# Binder substitutions against a Flavobacteriaceae endo/excinuclease domain

A loop proline, with its rigid, nonpolar ring, marks the site studied here. The target is an endo/excinuclease amino terminal domain protein from Flavobacteriaceae, and the sequence shown may be one domain of it.

Target sequence: MTKWYVYIMASKFDGILYIGYTNDLDSRVLEHKHKVNPKSFSARYNCDKLVYFEELEDESLASTRERQMKKWKREWKINLIEEMNPSWTELSLNWNLDIGKSRLFRK

Starting minibinder, 71 residues: MKKNRIQKLEAEKEGDYYILSIYNIKNGKKMLLKKQKLTEEELRKEVKIIRERVERNPKFEFVYEGELKIN

Co-folded model of the target and the binder:
């Protein structure tokens, strides 16, 4: 039912990285983009581009994974991103909204 | 070493725009990373940027198959 995600935001290609976890990735990404918390690390360093995510079964797994990843060397974080997303393209869970109204017309 | 990872870009014309699809291909399995609607000028820039980034990674092959010819 509730999906949990660990994700990485970046300021730019090969830029500053922010790692977090959430049960609502779309909303959390929008919060980063709109700098809802202007004092946060992600807002101060403009980490507003989603470059990696993975789904986990529950909050405990997501929290543990996030903690592990935060301890990694930068090279390991970059390797993880580039296994999925070598071009650091900005990812979206709702591609249909990005390319028009195809989601609305599926019904 | 043989590369078994591909980032593949497909671009199909839709009216005055192009729909760019970006895939990660691993062990023959294709995963869509992003779709975006771009003008011709935006598509040329995006493909060039993506190719440059992918080609820096020795584990990946870059493939572009699109209706717009890009040099």
């Amino acid at each position: 039912m509730t999906k949990w995600y660990v994700y990485i935001m970046a300021s730019k290609f090969d830029g500053i990285l922010y790692i977090g976890y959430t049960n609502d990735l779309d909303s959390r990404v929008l919060e980063h983009k709109h700098k809802v918390n202007p004092k946060s690390f992600s807002a101060r360093y403009n980490c507003d581009k989603l470059v990696y995510f993975e789904e986990l079964e529950d909050e405990s797994l997501a929290s543990t994974r996030e903690r592990q990843m935060k301890k990694w060397k930068r090279e390991w974080k970059i390797n993880l991103i580039e296994e999925m997303n070598p071009s650091w393209t900005e990812l979206s869970l709702n591609w249909n909204l990005d390319i028009g109204k195809s989601r609305l017309f599926r019904k | 070493m043989k590369k078994n990872r591909i980032q593949k870009l497909e671009a199909e014309k839709e009216g005055d725009y192009y729909i760019l699809s970006i895939y990660n291909i691993k062990n023959g399995k294709k995963m869509l990373l992003k779709k975006q609607k771009l003008t011709e000028e935006e598509l040329r820039k995006e493909v060039k940027i993506i190719r440059e980034r992918v080609e820096r990674n020795p584990k990946f092959e870059f493939v572009y198959e699109g209706e717009l010819k890009i040099n």

Every structure here is computed, and the effect of each substitution is judged from the modelled interface rather than measured.

In the starting model, binder residues Q7, V54 and F60 rest against that proline, target P86. The binder's helix meets target F13 and S87, while its third strand touches target T89, E90, W95 and I99. Each design is made from, and compared with, the best so far, called the template. Substitutions are always in the binder.

## 1. L32→F, L33→M and N57→E

How does the starting template respond to these substitutions?

Result: Predicted affinity falls sharply. In the template, binder L32 lies against target W95, binder L33 grazes target M84, N85 and L91, and binder N57 hydrogen-bonds to target E82. A glutamate at 57 may repel that acid, but the design has no reliable pose in which to check this.

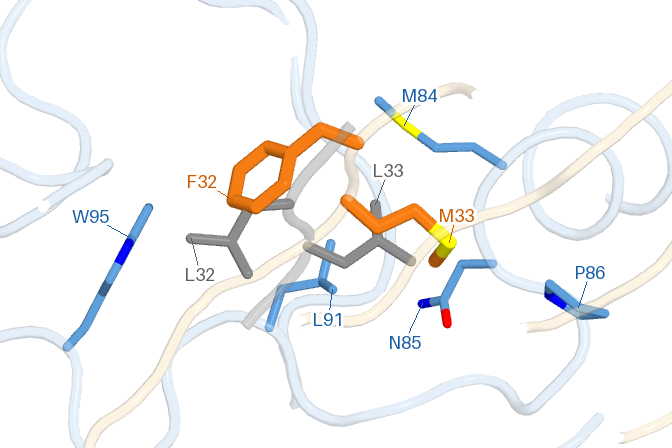
L33→M and L32→F, with old side chains gray, new ones orange, and target residues including M84, L91 and W95 blue. Each close-up shows one of several predicted models, with close polar atoms joined by dashes; the text follows the consensus of the predictions, so the two can differ.

## 2. L32→M, L33→V and K35→V

What follows from altering the third strand this way?

Result: The modelled interface deteriorates greatly. The binder's placement becomes uncertain. Valine has less reach than either residue it replaces, which might cost binder position 35 its contact with target I99, though the substitutions cannot be judged separately.

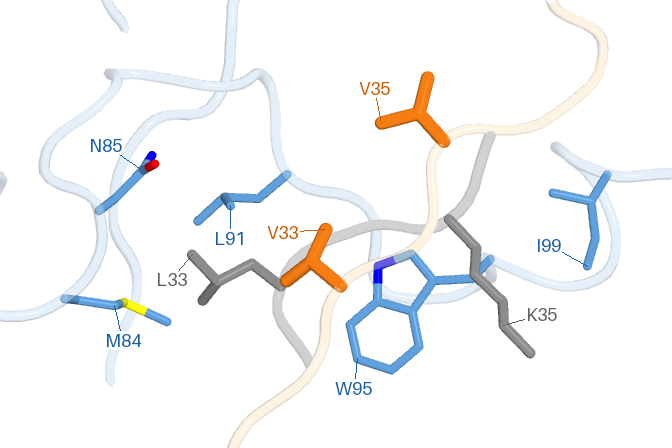
K35→V and L33→V, laid onto the template's pose, near target M84, L91, W95 and I99.

## 3. Q7→E, N24→E and L32→F

What happens when two amides become acids and a leucine becomes aromatic?

Result: The set is predicted to be strongly deleterious. No dependable pose emerges. In the template, binder Q7 hydrogen-bonds to target S87, and binder N24 to the backbone of target E83 and M84. A charged glutamate cannot donate hydrogen bonds as an amide does, which may matter beside this acidic patch.

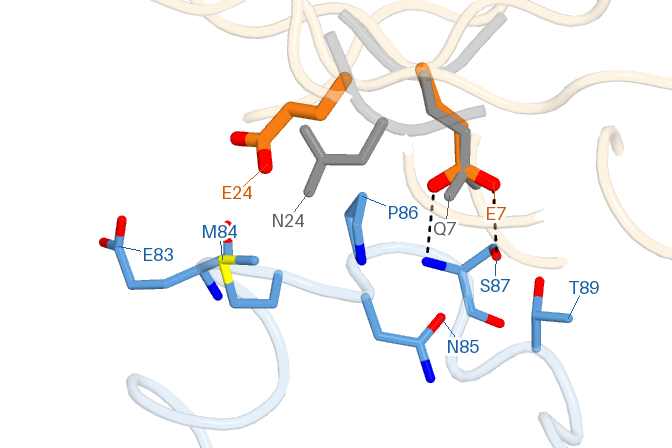
Q7→E and N24→E beside target E83, M84, P86 and S87.

## 4. Q7→D and L33→Q

How does this pair of polar replacements fare?

Result: Predicted affinity falls steeply. The new contacts cannot be trusted, so the explanation rests on the old ones. Aspartate may be too short to replace binder Q7 against target P86 and S87, and glutamine may be a poor neighbor for nonpolar target M84 and L91.

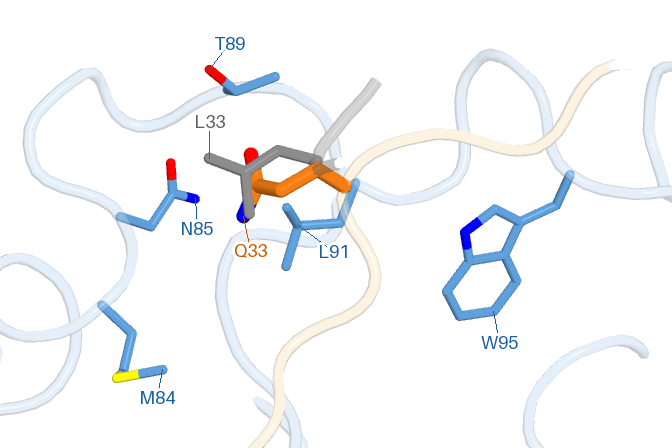
L33→Q near target M84, N85 and L91.

## 5. L33→W and K34→S

What comes of enlarging one residue and shrinking its neighbor?

Result: The pair is predicted to be damaging, though less so than the preceding designs. The pose is again unresolved. Binder K34 originally lies along target T89 and hydrogen-bonds to the backbone of target E90. Serine probably cannot span that distance, while tryptophan may crowd the edge of the site.

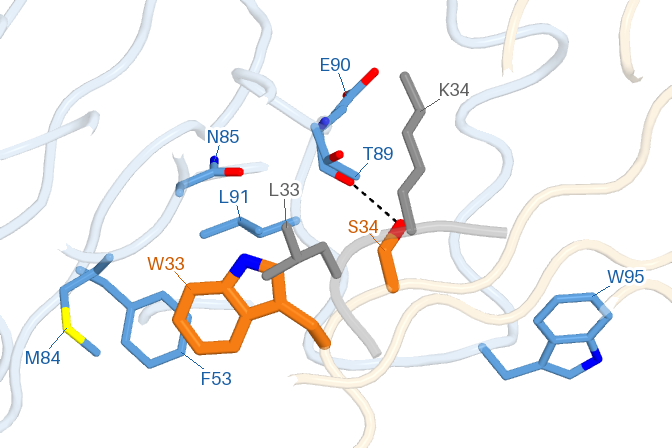
L33→W and K34→S among target M84, T89, E90, L91 and W95.

## 6. L33→E, R53→K and F60→V

What is the effect of changing the sheet and helix together?

Result: The modelled interface deteriorates severely. No credible arrangement of the complex remains. In the template, binder R53 touches target F13 and S87, and binder F60 meets target P86. Aromatic rings pair well with proline, so losing the ring is one plausible cost; placing a charge near target M84 and L91 is another.

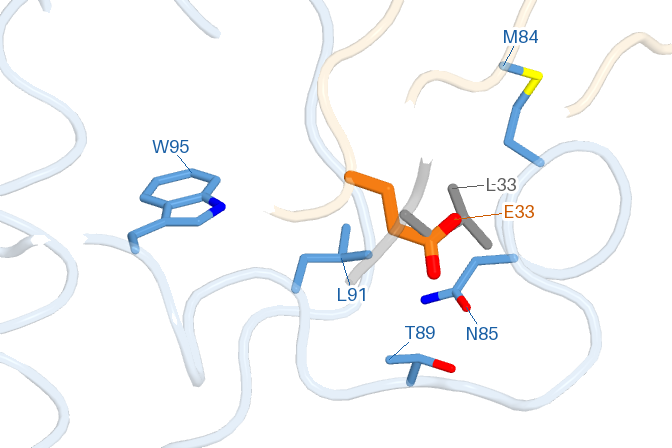
L33→E near target M84, N85 and L91.

## 7. L33→F and F60→M

How do substitutions that keep both positions hydrophobic behave?

Result: They are predicted to be highly deleterious. The binder has no well-defined position. Hydrophobicity alone seems insufficient: flexible methionine may cover target P86 less well than a ring, or phenylalanine may fit poorly beside target M84 and L91.

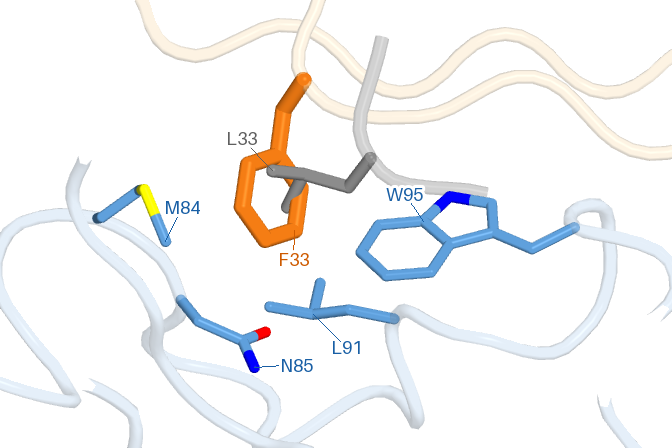
L33→F with target M84, N85, L91 and W95.

## 8. Q36→V, R53→N and N57→R

What if arginine and asparagine trade places, and position 36 becomes valine?

Result: Predicted affinity rises, and this design becomes the template. Where binder N57 only hydrogen-bonded to target E82, R57 forms salt bridges with target D14 and E82 and lies against target F13. Binder N53 keeps the old arginine's contacts, including the hydrogen bond to the target S87 backbone, while binder V36 makes no steady contact.

The pose also shifts, bringing binder N24 against target P86 and adding hydrogen bonds from binder Q7 to the target S87 backbone and from binder K34 to target T89. Arginine's match to an acidic, aromatic patch is a likely contributor, although it is not tested alone.

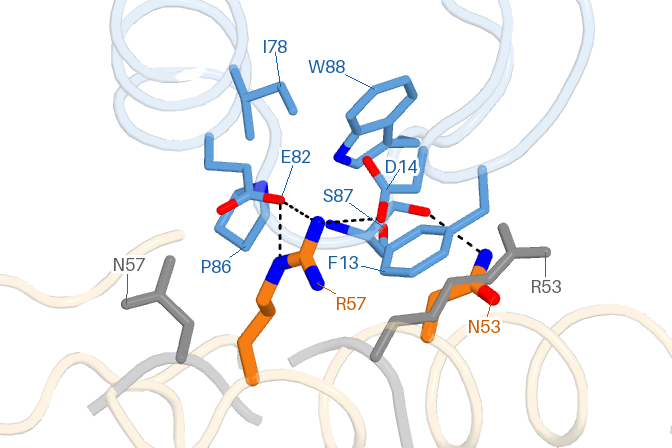
R53→N and N57→R with target F13, D14, E82 and S87.

## 9. K2→R and R57→E

What does a conservative exchange do alongside a charge reversal?

Result: Predicted affinity falls a long way. The model cannot place the binder with confidence. Binder K2 has no lasting target contact, so the likelier cause is position 57, where an acid replaces the salt-bridge partner of target D14 and E82.

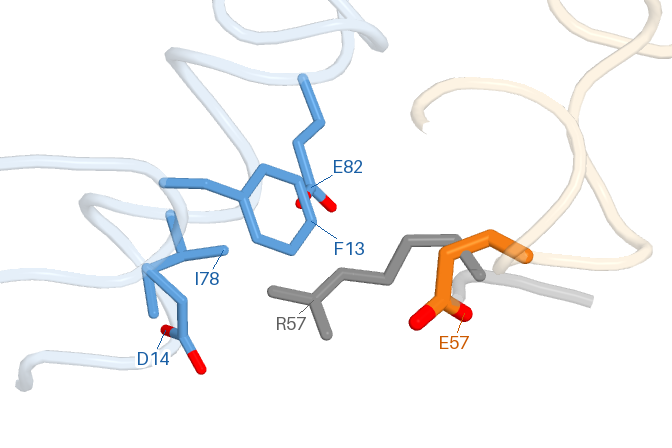
R57→E beside target F13, D14 and E82.

## 10. R5→W and K35→G

How does the template respond to tryptophan and glycine in its strands?

Result: The combination is predicted to be very damaging. Its pose is indeterminate. Tryptophan cannot reproduce the salt bridge from binder R5 to target E83. Binder K35 only brushes target N94 in this template, but glycine could loosen the strand that holds it.

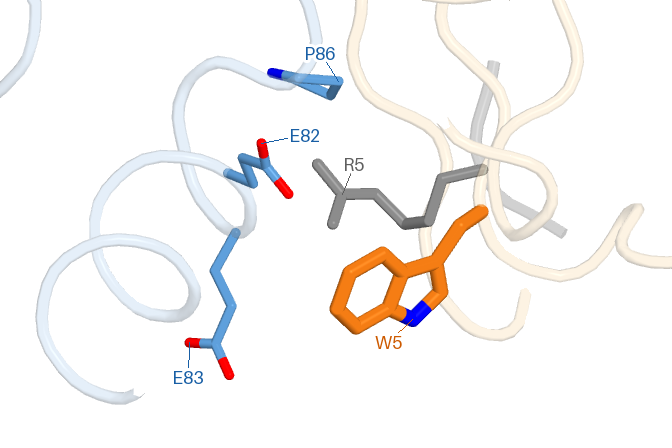
R5→W near target E82, E83 and P86.

## 11. K2→A and N24→Y

What follows from trimming a loop lysine and enlarging a strand asparagine?

Result: The modelled interface deteriorates markedly. In the template, binder N24 fits against target P86 and hydrogen-bonds to the target M84 backbone. Tyrosine is probably too bulky for such a close approach, though there is no trustworthy pose to confirm it.

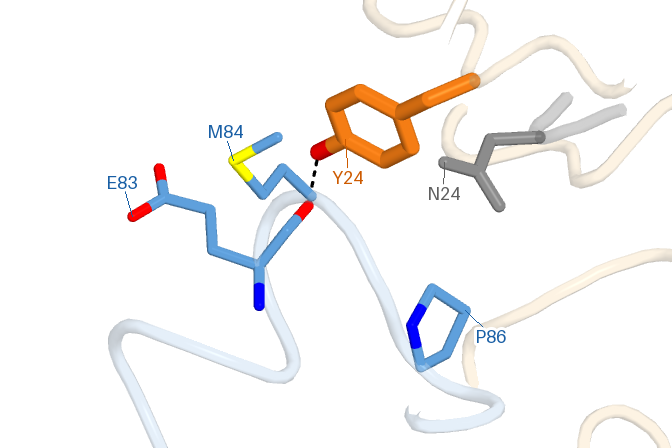
N24→Y beside target E83, M84 and P86.

## 12. K34→R, I50→K and N53→R

How does a more positively charged binding face perform?

Result: Predicted affinity falls sharply. Binder R34 still touches target T89 but loses the lysine's hydrogen bonds and its contact with target L93. Binder K50 reaches target S87 and T89, and binder R53 keeps the contacts of N53.

The pose shifts, gaining a backbone hydrogen bond between binder L33 and target S92 and a salt bridge between binder R56 and target E82. However, binder Q7 lets go of the target S87 backbone, binder N24 leaves target P86, and binder K26 loses its salt bridge to target E83. The losses may outweigh the gains.

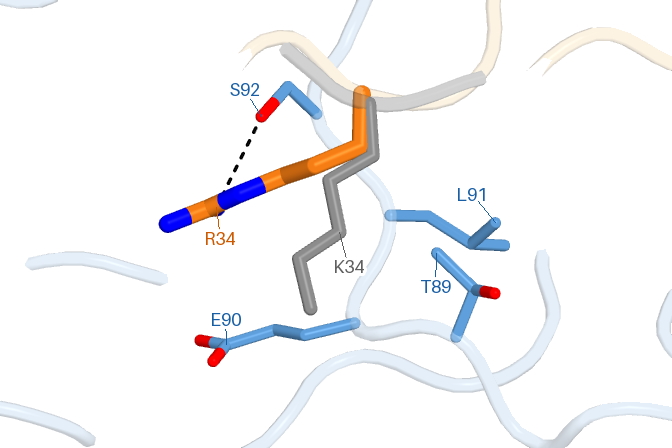
K34→R, with the old binder laid onto the new pose, near target T89, E90, L91 and S92.

## 13. K48→R and I49→T

What do these neighboring helix substitutions do?

Result: They are predicted to be beneficial, and both pass into the template. Neither position makes a steady contact with the target before or after, so the contacts do not explain the gain.

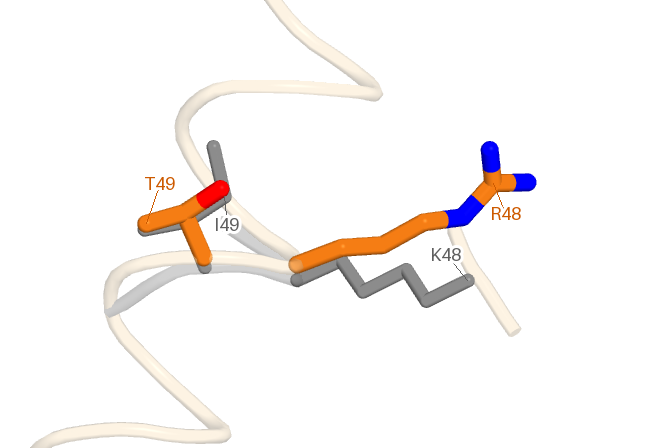
K48→R and I49→T, with no target residue close enough to be drawn.

## 14. K26→M and I50→V

What happens when a charge and a methyl group are removed?

Result: The design is predicted to be strongly deleterious. It lacks a convincing pose. Methionine cannot keep the salt bridge from binder K26 to target E83, and valine may reach target S87 less well than binder I50 does. Either could contribute.

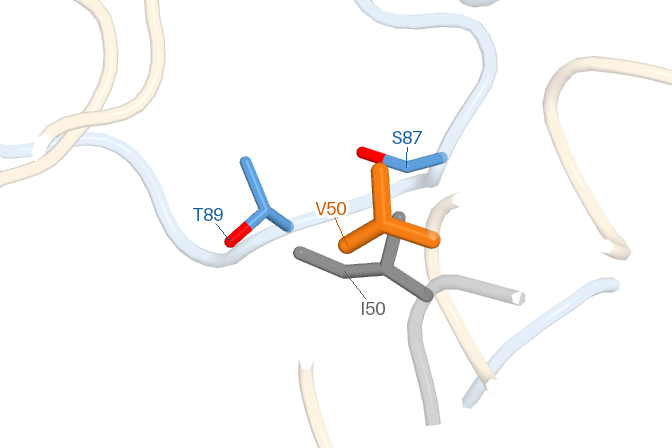
I50→V near target S87 and T89.

## 15. K34→L and E55→N

How does replacing two charged residues with neutral ones turn out?

Result: The modelled interface improves, making this the new template. Binder L34 gives up the lysine's hydrogen bonds to target T89 and E90 and settles against target L91. Binder V36 gains contact with target N94, binder E46 trades a hydrogen bond to target T89 for packing against target L93, and the backbone of binder L33 loses its bond to target N94. Since binder position 55 has no steady target contact, nonpolar packing around position 34 is the likelier explanation.

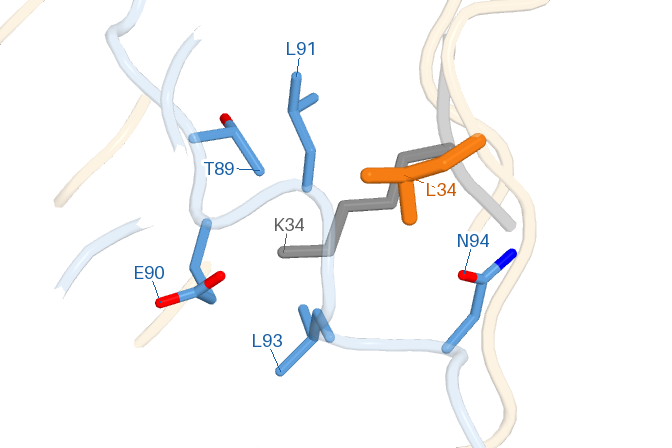
K34→L among target T89, E90, L91, L93 and N94.

## 16. I50→K and R57→N

What if the helix gains a lysine while position 57 returns to asparagine?

Result: Predicted affinity falls greatly. The binding mode becomes uncertain. Asparagine cannot form salt bridges with target D14 and E82, and lysine puts a charge where binder I50 lay against target S87. I50→K also appears in design 12, so the reversion need not be the whole cause.

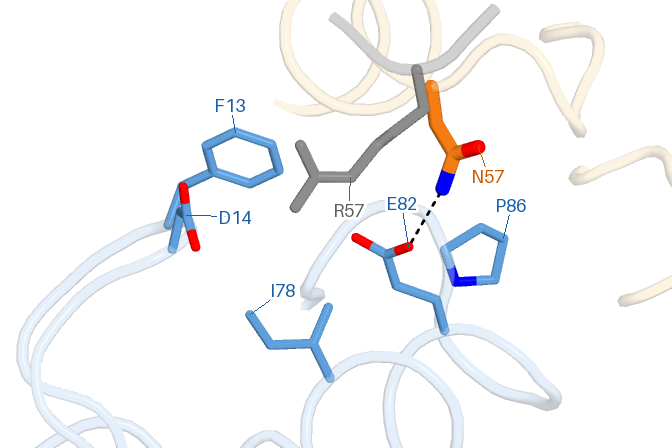
R57→N beside target F13, D14 and E82.

## 17. Q7→S, L34→R and K59→E

What is the combined effect of these scattered substitutions?

Result: Together they are predicted to be severely damaging. In a shifted pose, binder S7 only skims target P86 and S87, without the glutamine's hydrogen bond. Binder R34 leaves target L91 for target E90 and a salt bridge with target D98, while binder V36 and E46 lose their packing against target L93. Binder position 59 loses a marginal contact with target N79. The new salt bridge apparently cannot make up for all this.

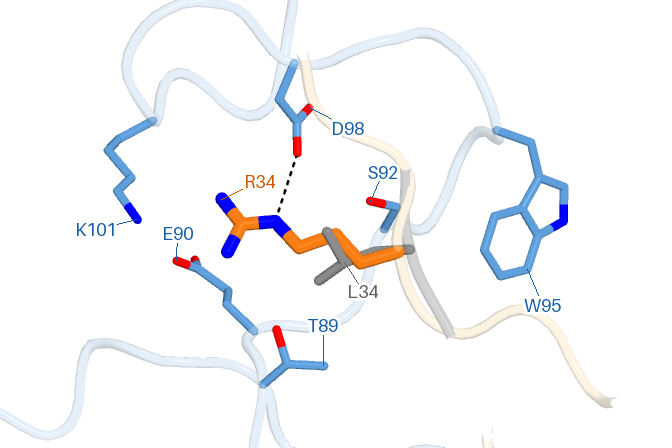
L34→R, with the old binder laid onto the new pose, near target E90, W95 and D98.

## 18. V36→Y and N53→L

How do a tyrosine in the strand and a leucine in the helix fare?

Result: The modelled interface deteriorates steeply. No reliable pose is found. Leucine's side chain cannot hydrogen-bond to the target S87 backbone as binder N53 does, and tyrosine may overfill the space where binder V36 meets target L93 and N94.

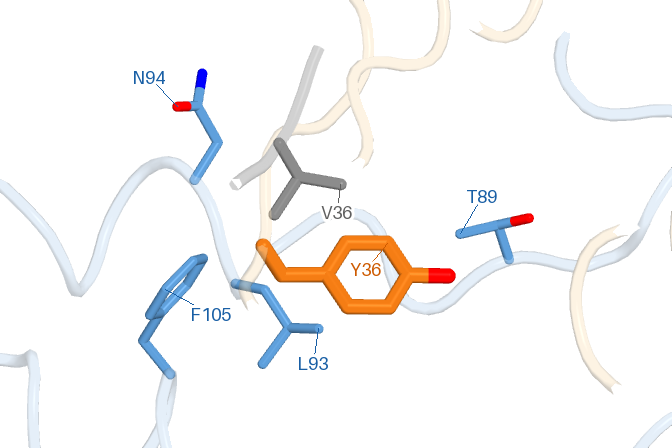
V36→Y near target T89, L93, N94 and F105.

## The final design

The best is design 15, whose modelled interface is confident and whose predicted affinity is far above that of the start. It carries Q36→V, R53→N and N57→R from design 8, K48→R and I49→T from design 13, and its own K34→L and E55→N.

Final sequence: MKKNRIQKLEAEKEGDYYILSIYNIKNGKKMLLLKVKLTEEELRKEVRTIRENVNRRPKFEFVYEGELKIN

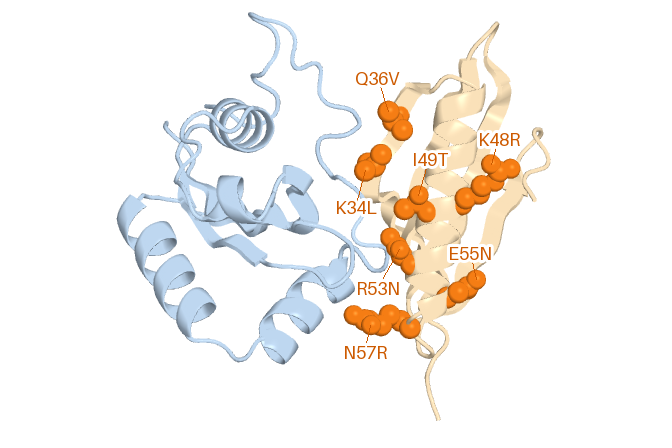
The whole final complex, with the target pale blue, the binder pale orange, and side chains that differ from the start as orange spheres.

## What this target wants from a binder

Every design changes several residues, so preferences at single positions are inferences. The predictions favor basic side chains facing the target's acids: binder R57 at target D14 and E82, where it also rests on target F13, and binder R5 and K26 at target E83.

Around target P86 and S87, they favor hydrogen-bonding amides at binder positions 7, 24 and 53, although arginine at 53 makes the same contacts. Nonpolar binder I50, V54 and F60 supply the packing there. Along the third strand, they favor aliphatic residues: binder L33 and L34 against target L91, and binder V36 against target L93 and N94.

The predictions disfavor designs with acids at binder positions 7, 24 or 57, large rings at 5, 24 or 36, a shorter side chain at 7, lysine at 50, arginine at 34, or any of the tested replacements for L33 and F60. Extra positive charge is not favored in itself; it appears to help where it meets a target acid and leaves the surrounding packing intact.